# Swaps in a nanobody designed against a GIY-YIG nuclease family protein

Target, an Escherichia coli GIY-YIG nuclease family protein: MKQQYLYLVYAVNRHTGNNAIKLGFTTNPSQRLQQLCKRNKHWQYSAMAVFKHPTKNYVKDDEQRIHEHFKRDRISSSYSFSESPTEHYNSYIDVDIFNTLIKLGYEWVNAPIQQQVPQSAMFEWC

Starting nanobody and first baseline, numbered sequentially along the chain: QVQLVESGGGLVQAGGSLRLSCAASGITSSINAMGWYRQAPGKERELVAGITIEEGDTYYADSVKGRFTISRDNAKNTVYLQMNSLKPEDTAVYYCAALKLRGSAKEYWGQGTQVTVSS

A model of the two together, with the target as the first chain:
């Protein structure tokens, strides 16, 4: 079974300059960061923080619980011009989301970005 | 804008104890969490212990639970790692780290301090 991680990334809307944060999950944080940089025409992502649960390999249910808990802080589609506004929040709740993750038993890990994600690739984006 | 300075590393016999300190300086008012990571030669850096600065919630790697304790001072700019019942597999360079949120996620790292546990 592959370890799943939760992650926070900061986002700036490419069209409006508006700020947001995105909460998601992945089995490969380095690959996910590269995907986020390449695939999103509307958001520029940066500053990923990664979280691991010491006893859970499957974290999608916790991601959904966090999204429901903070649903009032989600940015609207009109604010974001994004296909998936339910994953993006006003950036001012970043500390609250972090503290919630810790209370759910997650550990902030400096994701060793898949051991040496090429720095030139990271330099290009994010 | 944040500097971290570790101290307290050294050589100790198995079963012994060490206490690491990490002092944060600079613009520290929005540091959200601090923690300790370690890296042994040829291995990936791994979490050891962390603490949220304002709430004081702690978390530990399974390999150190019950033996290590992280804490913070009253000023909330220094964290400590009390390491008891040390084992040779605890031998590593120990790094202090800080996570600063509020509009970005900025990571700050110390230079590391060597801990060597002899059998």
């Amino acid at each position: 079974m592959k370890q799943q991680y939760l992650y926070l990334v900061y986002a700036v809307n490419r069209h409006t300059g508006n700020n947001a944060i995105k909460l998601g999950f992945t089995t490969n944080p380095s690959q996910r960061l590269q995907q986020l940089c390449k695939r999103n025409k509307h958001w520029q992502y940066s500053a990923m923080a990664v979280f691991k649960h010491p006893t859970k390999n499957y974290v999608k249910d916790d991601e959904q619980r966090i999204h429901e808990h903070f649903k009032r802080d989600r940015i609207s589609s009109s604010y974001s011009f994004s296909e998936s506004p339910t994953e993006h929040y006003n950036s001012y709740i970043d500390v609250d989301i972090f503290n919630t993750l810790i209370k759910l038993g997650y550990e902030w890990v400096n994701a060793p970005i898949q051991q040496q994600v090429p720095q030139s690739a990271m330099f290009e984006w994010c | 804008q944040v500097q971290l300075v570790e101290s307290g590393g050294g050589l100790v016999q198995a079963g012994g104890s060490l206490r690491l300190s990490c002092a944060a300086s600079g613009i520290t008012s929005s540091i959200n969490a601090m923690g300790w990571y370690r890296q042994a030669p040829g291995k990936e850096r791994e979490l050891v212990a962390g603490i949220t600065i304002e709430e004081g919630d702690t978390y530990y790697a399974d390999s150190v639970k019950g033996r290590f304790t992280i804490s913070r001072d009253n000023a909330k700019n220094t964290v400590y790692l009390q390491m008891n019942s040390l084992k040779p597999e605890d031998t590593a360079v120990y790094y202090c780290a800080a996570l600063k949120l509020r509009g970005s996620a900025k990571e700050y790292w110390g230079q590391g301090t060597q801990v060597t546990v002899s059998s």

All structures and binding effects here are computed, with each verdict resting on a predicted interface rather than a measurement.

## Trial 1: R102->G, S104->L, A105->L

How do these CDR3 swaps affect predicted affinity?

Result: It decreases, so the baseline stays. In the baseline, binder R102 and S104 make backbone hydrogen bonds to target D94 and Y10 respectively, while binder A105 lies against target Y10 and A47. The variant cannot be placed reliably, leaving its contacts unknown.

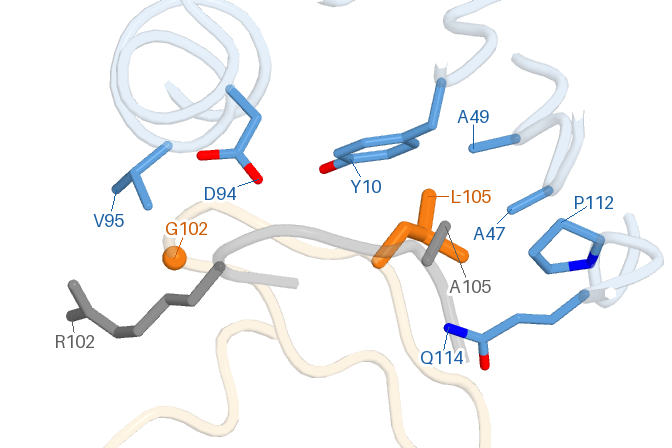
Binder A105->L and R102->G near target Y10, A47, D94 and V95, with old side chains gray, new ones orange and target residues blue. These views use one predicted model apiece and draw its polar contacts as dashes; the text goes by what most predictions agree on, which may be fewer bonds.

## Trial 2: Y59->H, G103->R

Does this pair improve on the baseline?

Result: It comes out far behind in the prediction and is dropped. Binder Y59 in CDR2 rests on target I102 and E107, and the backbone of binder G103 hydrogen-bonds to target D94. The variant's position is uncertain, so contacts cannot explain the loss.

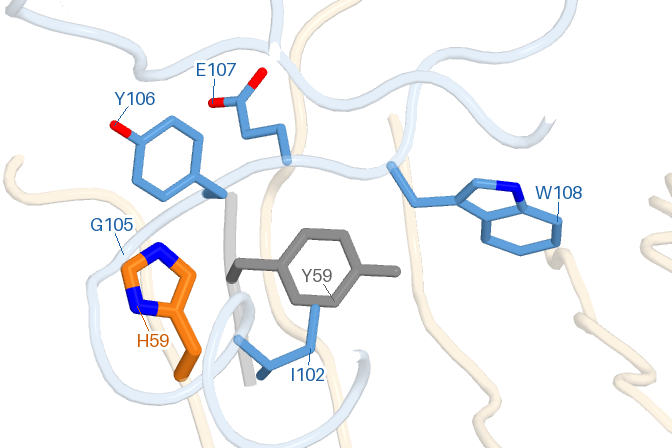
Binder Y59->H near target I102, G105 and E107.

## Trial 3: A33->Y, A98->L, L99->T, S104->Y

What follows from changing CDR1 and CDR3 together?

Result: Predicted affinity decreases sharply, and the baseline holds. Binder A33 touches target F98, binder A98 grazes target W108, and binder L99 contacts both rings. No dependable pose emerges, but a small, polar threonine may cover those aromatics less well than leucine.

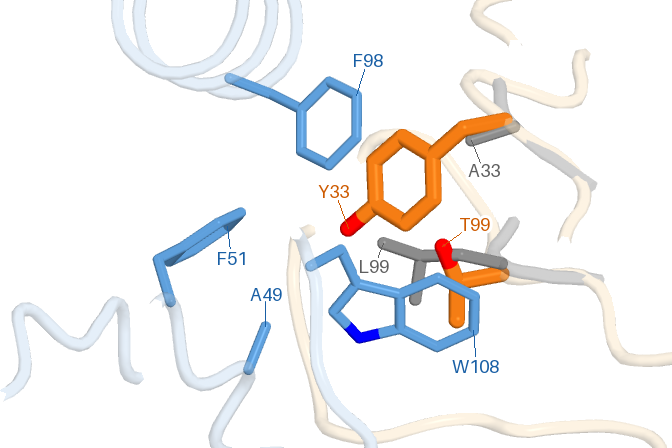
Binder A33->Y and L99->T, overlaid on the baseline pose, near target F98 and W108.

## Trial 4: A33->P, A97->K, L101->A

Where does this trio land?

Result: Far behind the baseline in the prediction, so it is discarded. Binder A97 sits against target W108, and binder L101 spans target D94, V95 and F98. The new contacts are unresolved. Lysine could crowd the tryptophan, and alanine probably offers too little nonpolar surface to replace leucine.

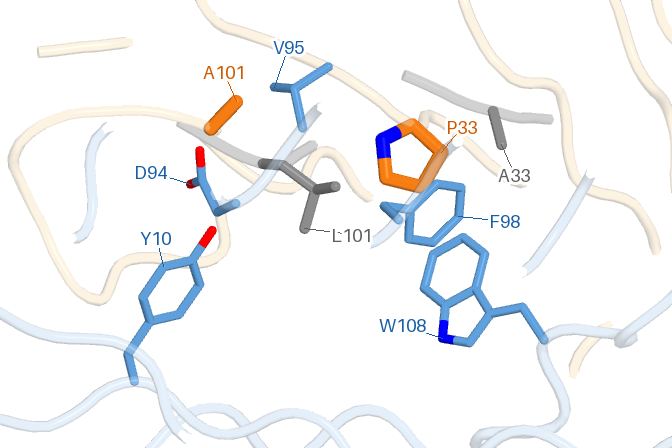
Binder L101->A and A33->P near target D94, V95 and F98.

## Trial 5: L101->D, G103->P, A105->I

How does this version of CDR3 fare?

Result: Predicted affinity decreases greatly, and nothing is kept. The variant has no settled placement. Aspartate would put a negative charge where binder L101 meets target D94 and the hydrophobic V95 and F98. Proline lacks a backbone NH, which might disrupt binder G103's bond to target D94.

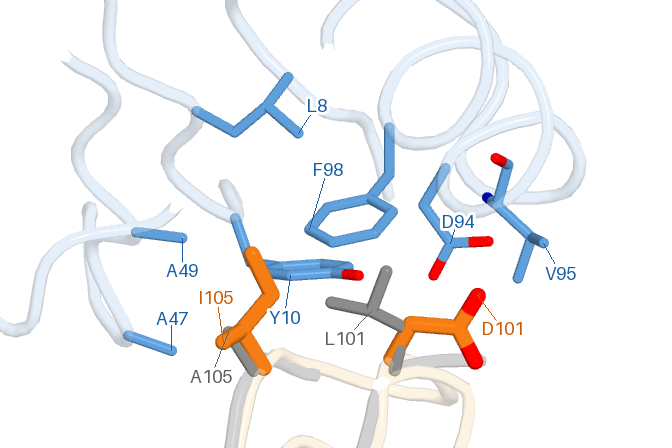
Binder A105->I and L101->D, overlaid on the baseline pose, near target Y10, D94, V95 and F98.

## Trial 6: N32->I, E55->P, L99->I

What does one swap in each CDR do?

Result: The variant comes out behind in the prediction, leaving the baseline in place. Binder N32 and L99 touch target F98, and binder E55 forms a salt bridge with target K103. The new pose is unclear, but proline cannot form that bridge, and isoleucine may fit differently from leucine.

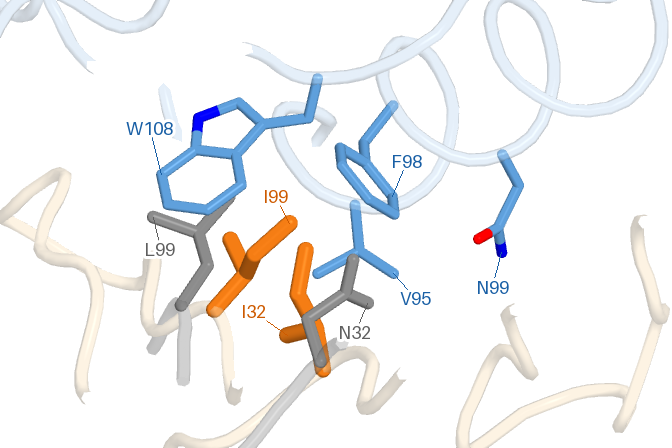
Binder L99->I and N32->I near target F98 and W108.

## Trial 7: T52->D, D57->W, G103->S, E107->P

Does predicted affinity rise or fall?

Result: It decreases steeply, and the swaps are dropped. Binder T52 contacts target I102, binder D57 pairs with target K103, and binder E107 leans on target W108. Without a reliable pose the cause is open, though a charged aspartate may suit the nonpolar target I102 poorly.

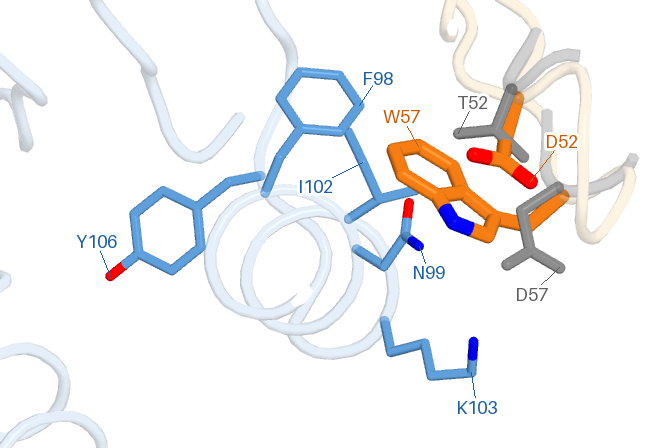
Binder D57->W and T52->D, overlaid on the baseline pose, near target I102 and K103.

## Trial 8: N32->G, L99->V

How do two smaller residues compare?

Result: They come out far behind in the prediction, and the baseline remains. Both original residues contact target F98, with binder L99 also reaching target W108. The variant cannot be located with confidence, but trimming both may leave this aromatic patch poorly covered.

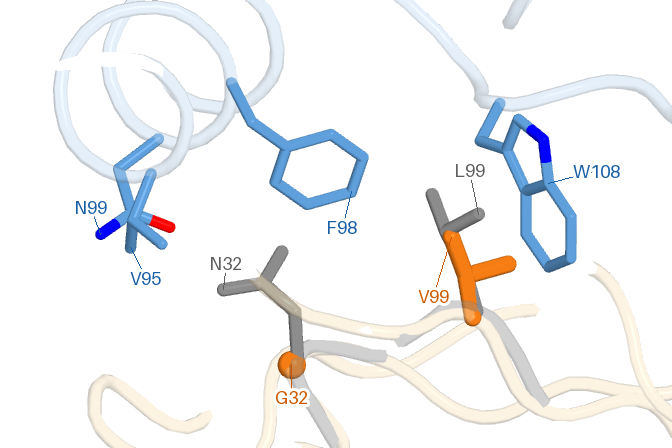
Binder L99->V and N32->G, overlaid on the baseline pose, near target F98 and W108.

## Trial 9: T52->I, A98->V, L101->Y, G103->D

What about four larger residues?

Result: Predicted affinity decreases by a wide margin, so none is retained. The new contacts are unknown. Tyrosine may be too bulky for binder L101's place against target V95 and F98, and aspartate at binder 103 could repel target D94.

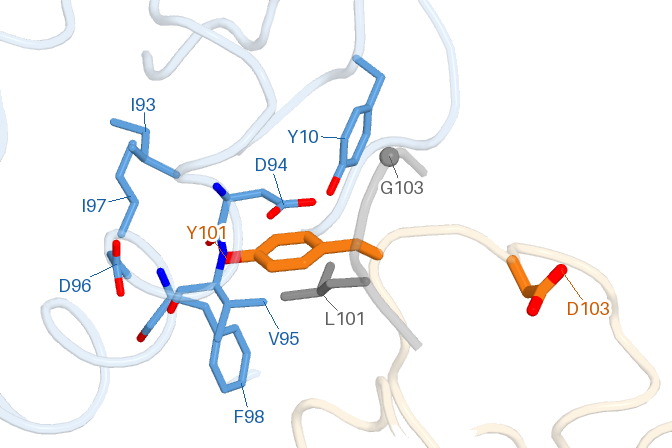
Binder L101->Y and G103->D, overlaid on the baseline pose, near target D94, V95 and F98.

## Trial 10: A97->I, R102->Y, G103->Y

Does this combination displace the baseline?

Result: No, it comes out far behind in the prediction. Binder A97 touches target W108, while binder R102 and G103 hold target D94 through their backbones. No trustworthy pose is found; isoleucine might crowd the tryptophan, or adjacent tyrosines might reshape the loop.

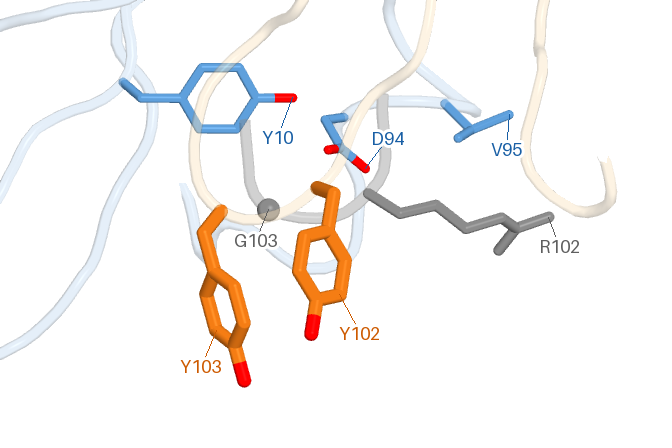
Binder R102->Y and G103->Y, overlaid on the baseline pose, near target Y10, D94 and V95.

## Trial 11: Y59->F, A98->I, S104->Q

Which way do these swaps move predicted affinity?

Result: It decreases markedly, and the baseline stands. Phenylalanine removes the hydroxyl from binder Y59, which lies on target I102 and E107. The other swaps add bulk near target W108 and Y10. With the variant's placement in doubt, contacts offer no explanation.

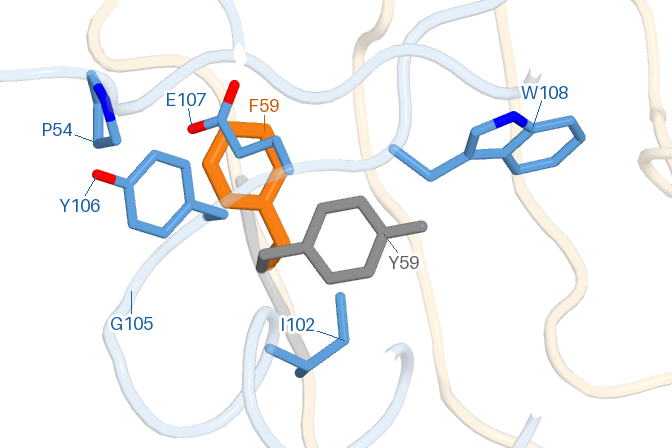
Binder Y59->F, overlaid on the baseline pose, near target I102 and E107.

## Trial 12: A33->W, E55->D, A105->F

How does this set across the CDRs fare?

Result: It comes out ahead in the prediction and becomes the baseline. Where alanine touched only target F98, binder W33 also reaches target I102 and W108. Binder F105 keeps target Y10 and A47 and adds L8, M48 and A49. Binder D55 trades the salt bridge with target K103 for a hydrogen bond to target N99.

The pose also shifts. Binder Y59 leaves target I102 and hydrogen-bonds to target E107, binder R102 gains a backbone bond to target Y10, and binder G103 loses its bond to target D94. Fuller coverage of hydrophobic surface plausibly explains the gain, though no swap is tested alone.

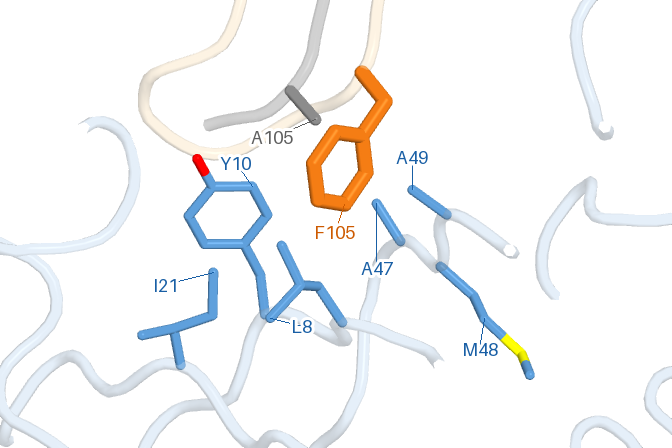
Binder A105->F near target L8, Y10, A47, M48 and A49.

## Trial 13: D57->T, R102->G

What happens when two charged residues become neutral?

Result: Predicted affinity increases, and both swaps carry forward. Binder T57 gives up a salt bridge with target K103 but still touches it and adds target I102. Binder G102 keeps the backbone bond to target Y10, shedding arginine's salt bridge with target D94 and its contacts with target Y92 and V95. Binder D55 loses its bond to target N99, and binder E54 approaches the like-charged target D96.

These contacts do not readily explain the gain, but the two salt bridges seem dispensable. R102->G also appeared in trial 1, with a different baseline and different partners.

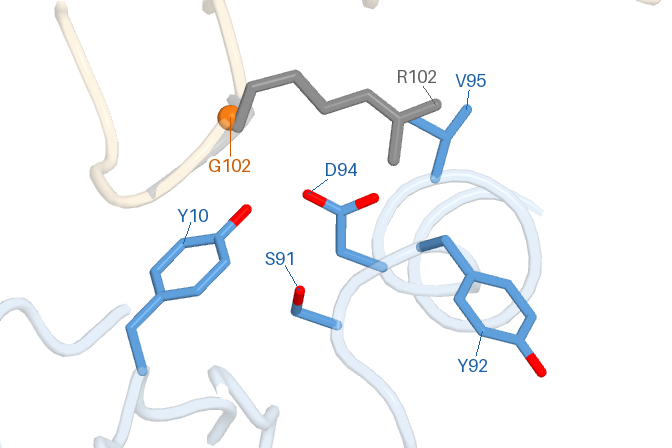
Binder R102->G near target Y10, Y92, D94 and V95.

## Trial 14: N32->K, E54->V, L101->Y, G103->P

How does this quartet compare with the baseline?

Result: It comes out far behind in the prediction and is set aside. Binder N32 and G103 only brush the target, and valine would remove binder E54's charge near target D96. No firm pose results. Losing binder L101's fit against target V95 and F98, or stiffening CDR3 with proline, may outweigh any relief.

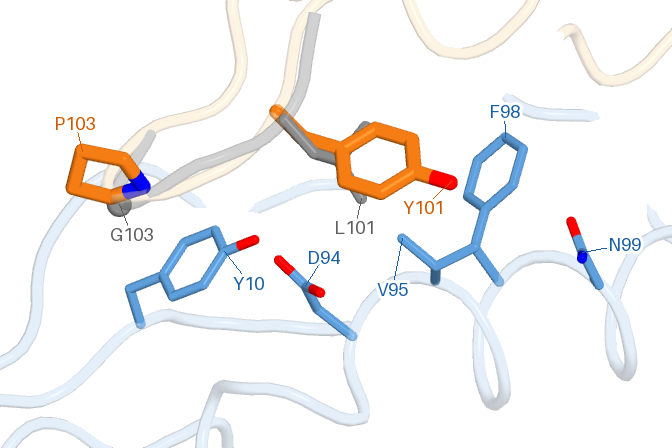
Binder L101->Y and G103->P near target Y10, D94, V95 and F98.

## Trial 15: M34->R, Y59->H, G103->R, E107->A

What do these swaps do to predicted affinity?

Result: It increases, making this the new baseline. Binder H59 preserves tyrosine's contact with target G105 and hydrogen bond to target E107. Binder A107 still touches target W108, and binder W109 moves from target N110 to W108. Binder R103 merely skims the target, binder R34 makes no lasting contact, and binder F105 loses target A47 and M48.

The contacts reveal no clear cause. Y59->H and G103->R came out far behind in trial 2, so their effect appears to depend on the surrounding sequence.

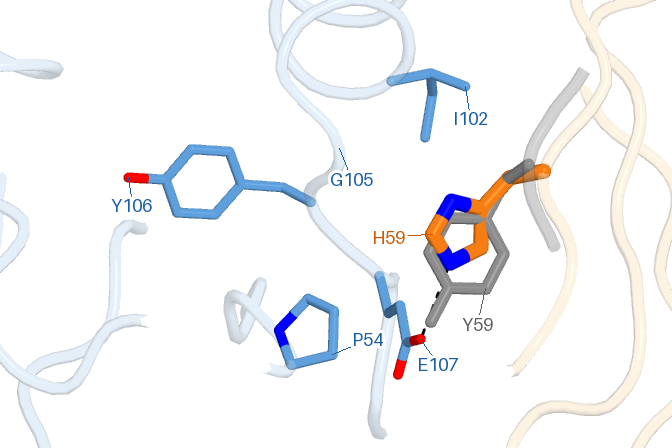
Binder Y59->H near target G105 and E107.

## Trial 16: D55->Y, A97->L, L99->I, F105->W

Where does this combination finish?

Result: Far behind in the prediction, so the baseline is unchanged. In that baseline, binder D55 forms a salt bridge with target K103, which tyrosine cannot replace. The variant's contacts are undetermined. Leucine and isoleucine could disturb the fit around target W108, and tryptophan may overfill binder F105's place against target L8, Y10 and A49.

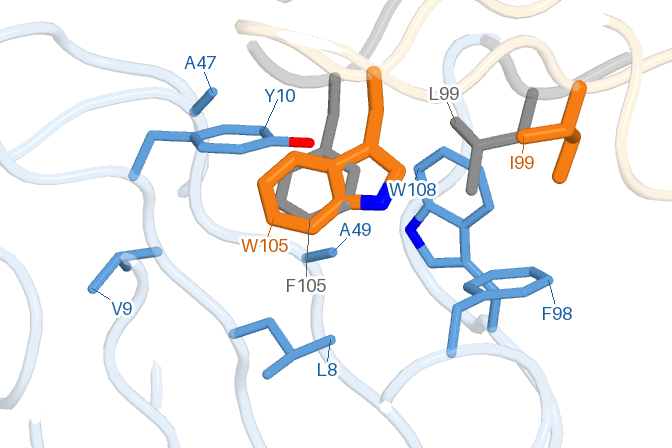
Binder F105->W and L99->I near target L8, Y10, A49, F98 and W108.

## The best design

The trial 15 design has a confidently modelled interface and comes out far ahead of the start in the prediction. It carries A33->W, M34->R, E55->D, D57->T, Y59->H, R102->G, G103->R, A105->F and E107->A.

Final sequence: QVQLVESGGGLVQAGGSLRLSCAASGITSSINWRGWYRQAPGKERELVAGITIEDGTTHYADSVKGRFTISRDNAKNTVYLQMNSLKPEDTAVYYCAALKLGRSFKAYWGQGTQVTVSS

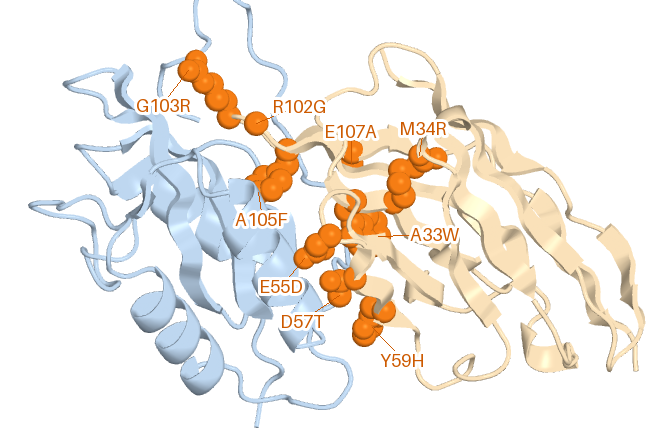
The whole final complex, with the target pale blue, the binder pale orange and side chains that differ from the start as orange spheres.

## What this target wants from a binder

Because swaps always come in groups, these preferences are inferences. The predictions favor hydrophobic coverage of target V95, F98, I102 and W108, supplied by tryptophan at binder 33 and leucines at 99 and 101. They also favor phenylalanine at binder 105, against target L8, Y10 and A49.

Around that core, the favored design uses polar contacts. Binder D55 pairs with target K103, H59 hydrogen-bonds to target E107, and framework Y37 bonds to the backbone of target W108. Binder 102 holds target Y10 and D94 through its backbone, so glycine suffices. Threonines at binder 52 and 57 rest against the target helix bearing N99, I102 and K103.

The predictions argue against replacing binder L99 or L101, enlarging A97, A98 or S104, changing N32 or T52, removing the acid at 55, and introducing proline. Every variant with such a swap comes out behind, although its companion swaps may share the blame.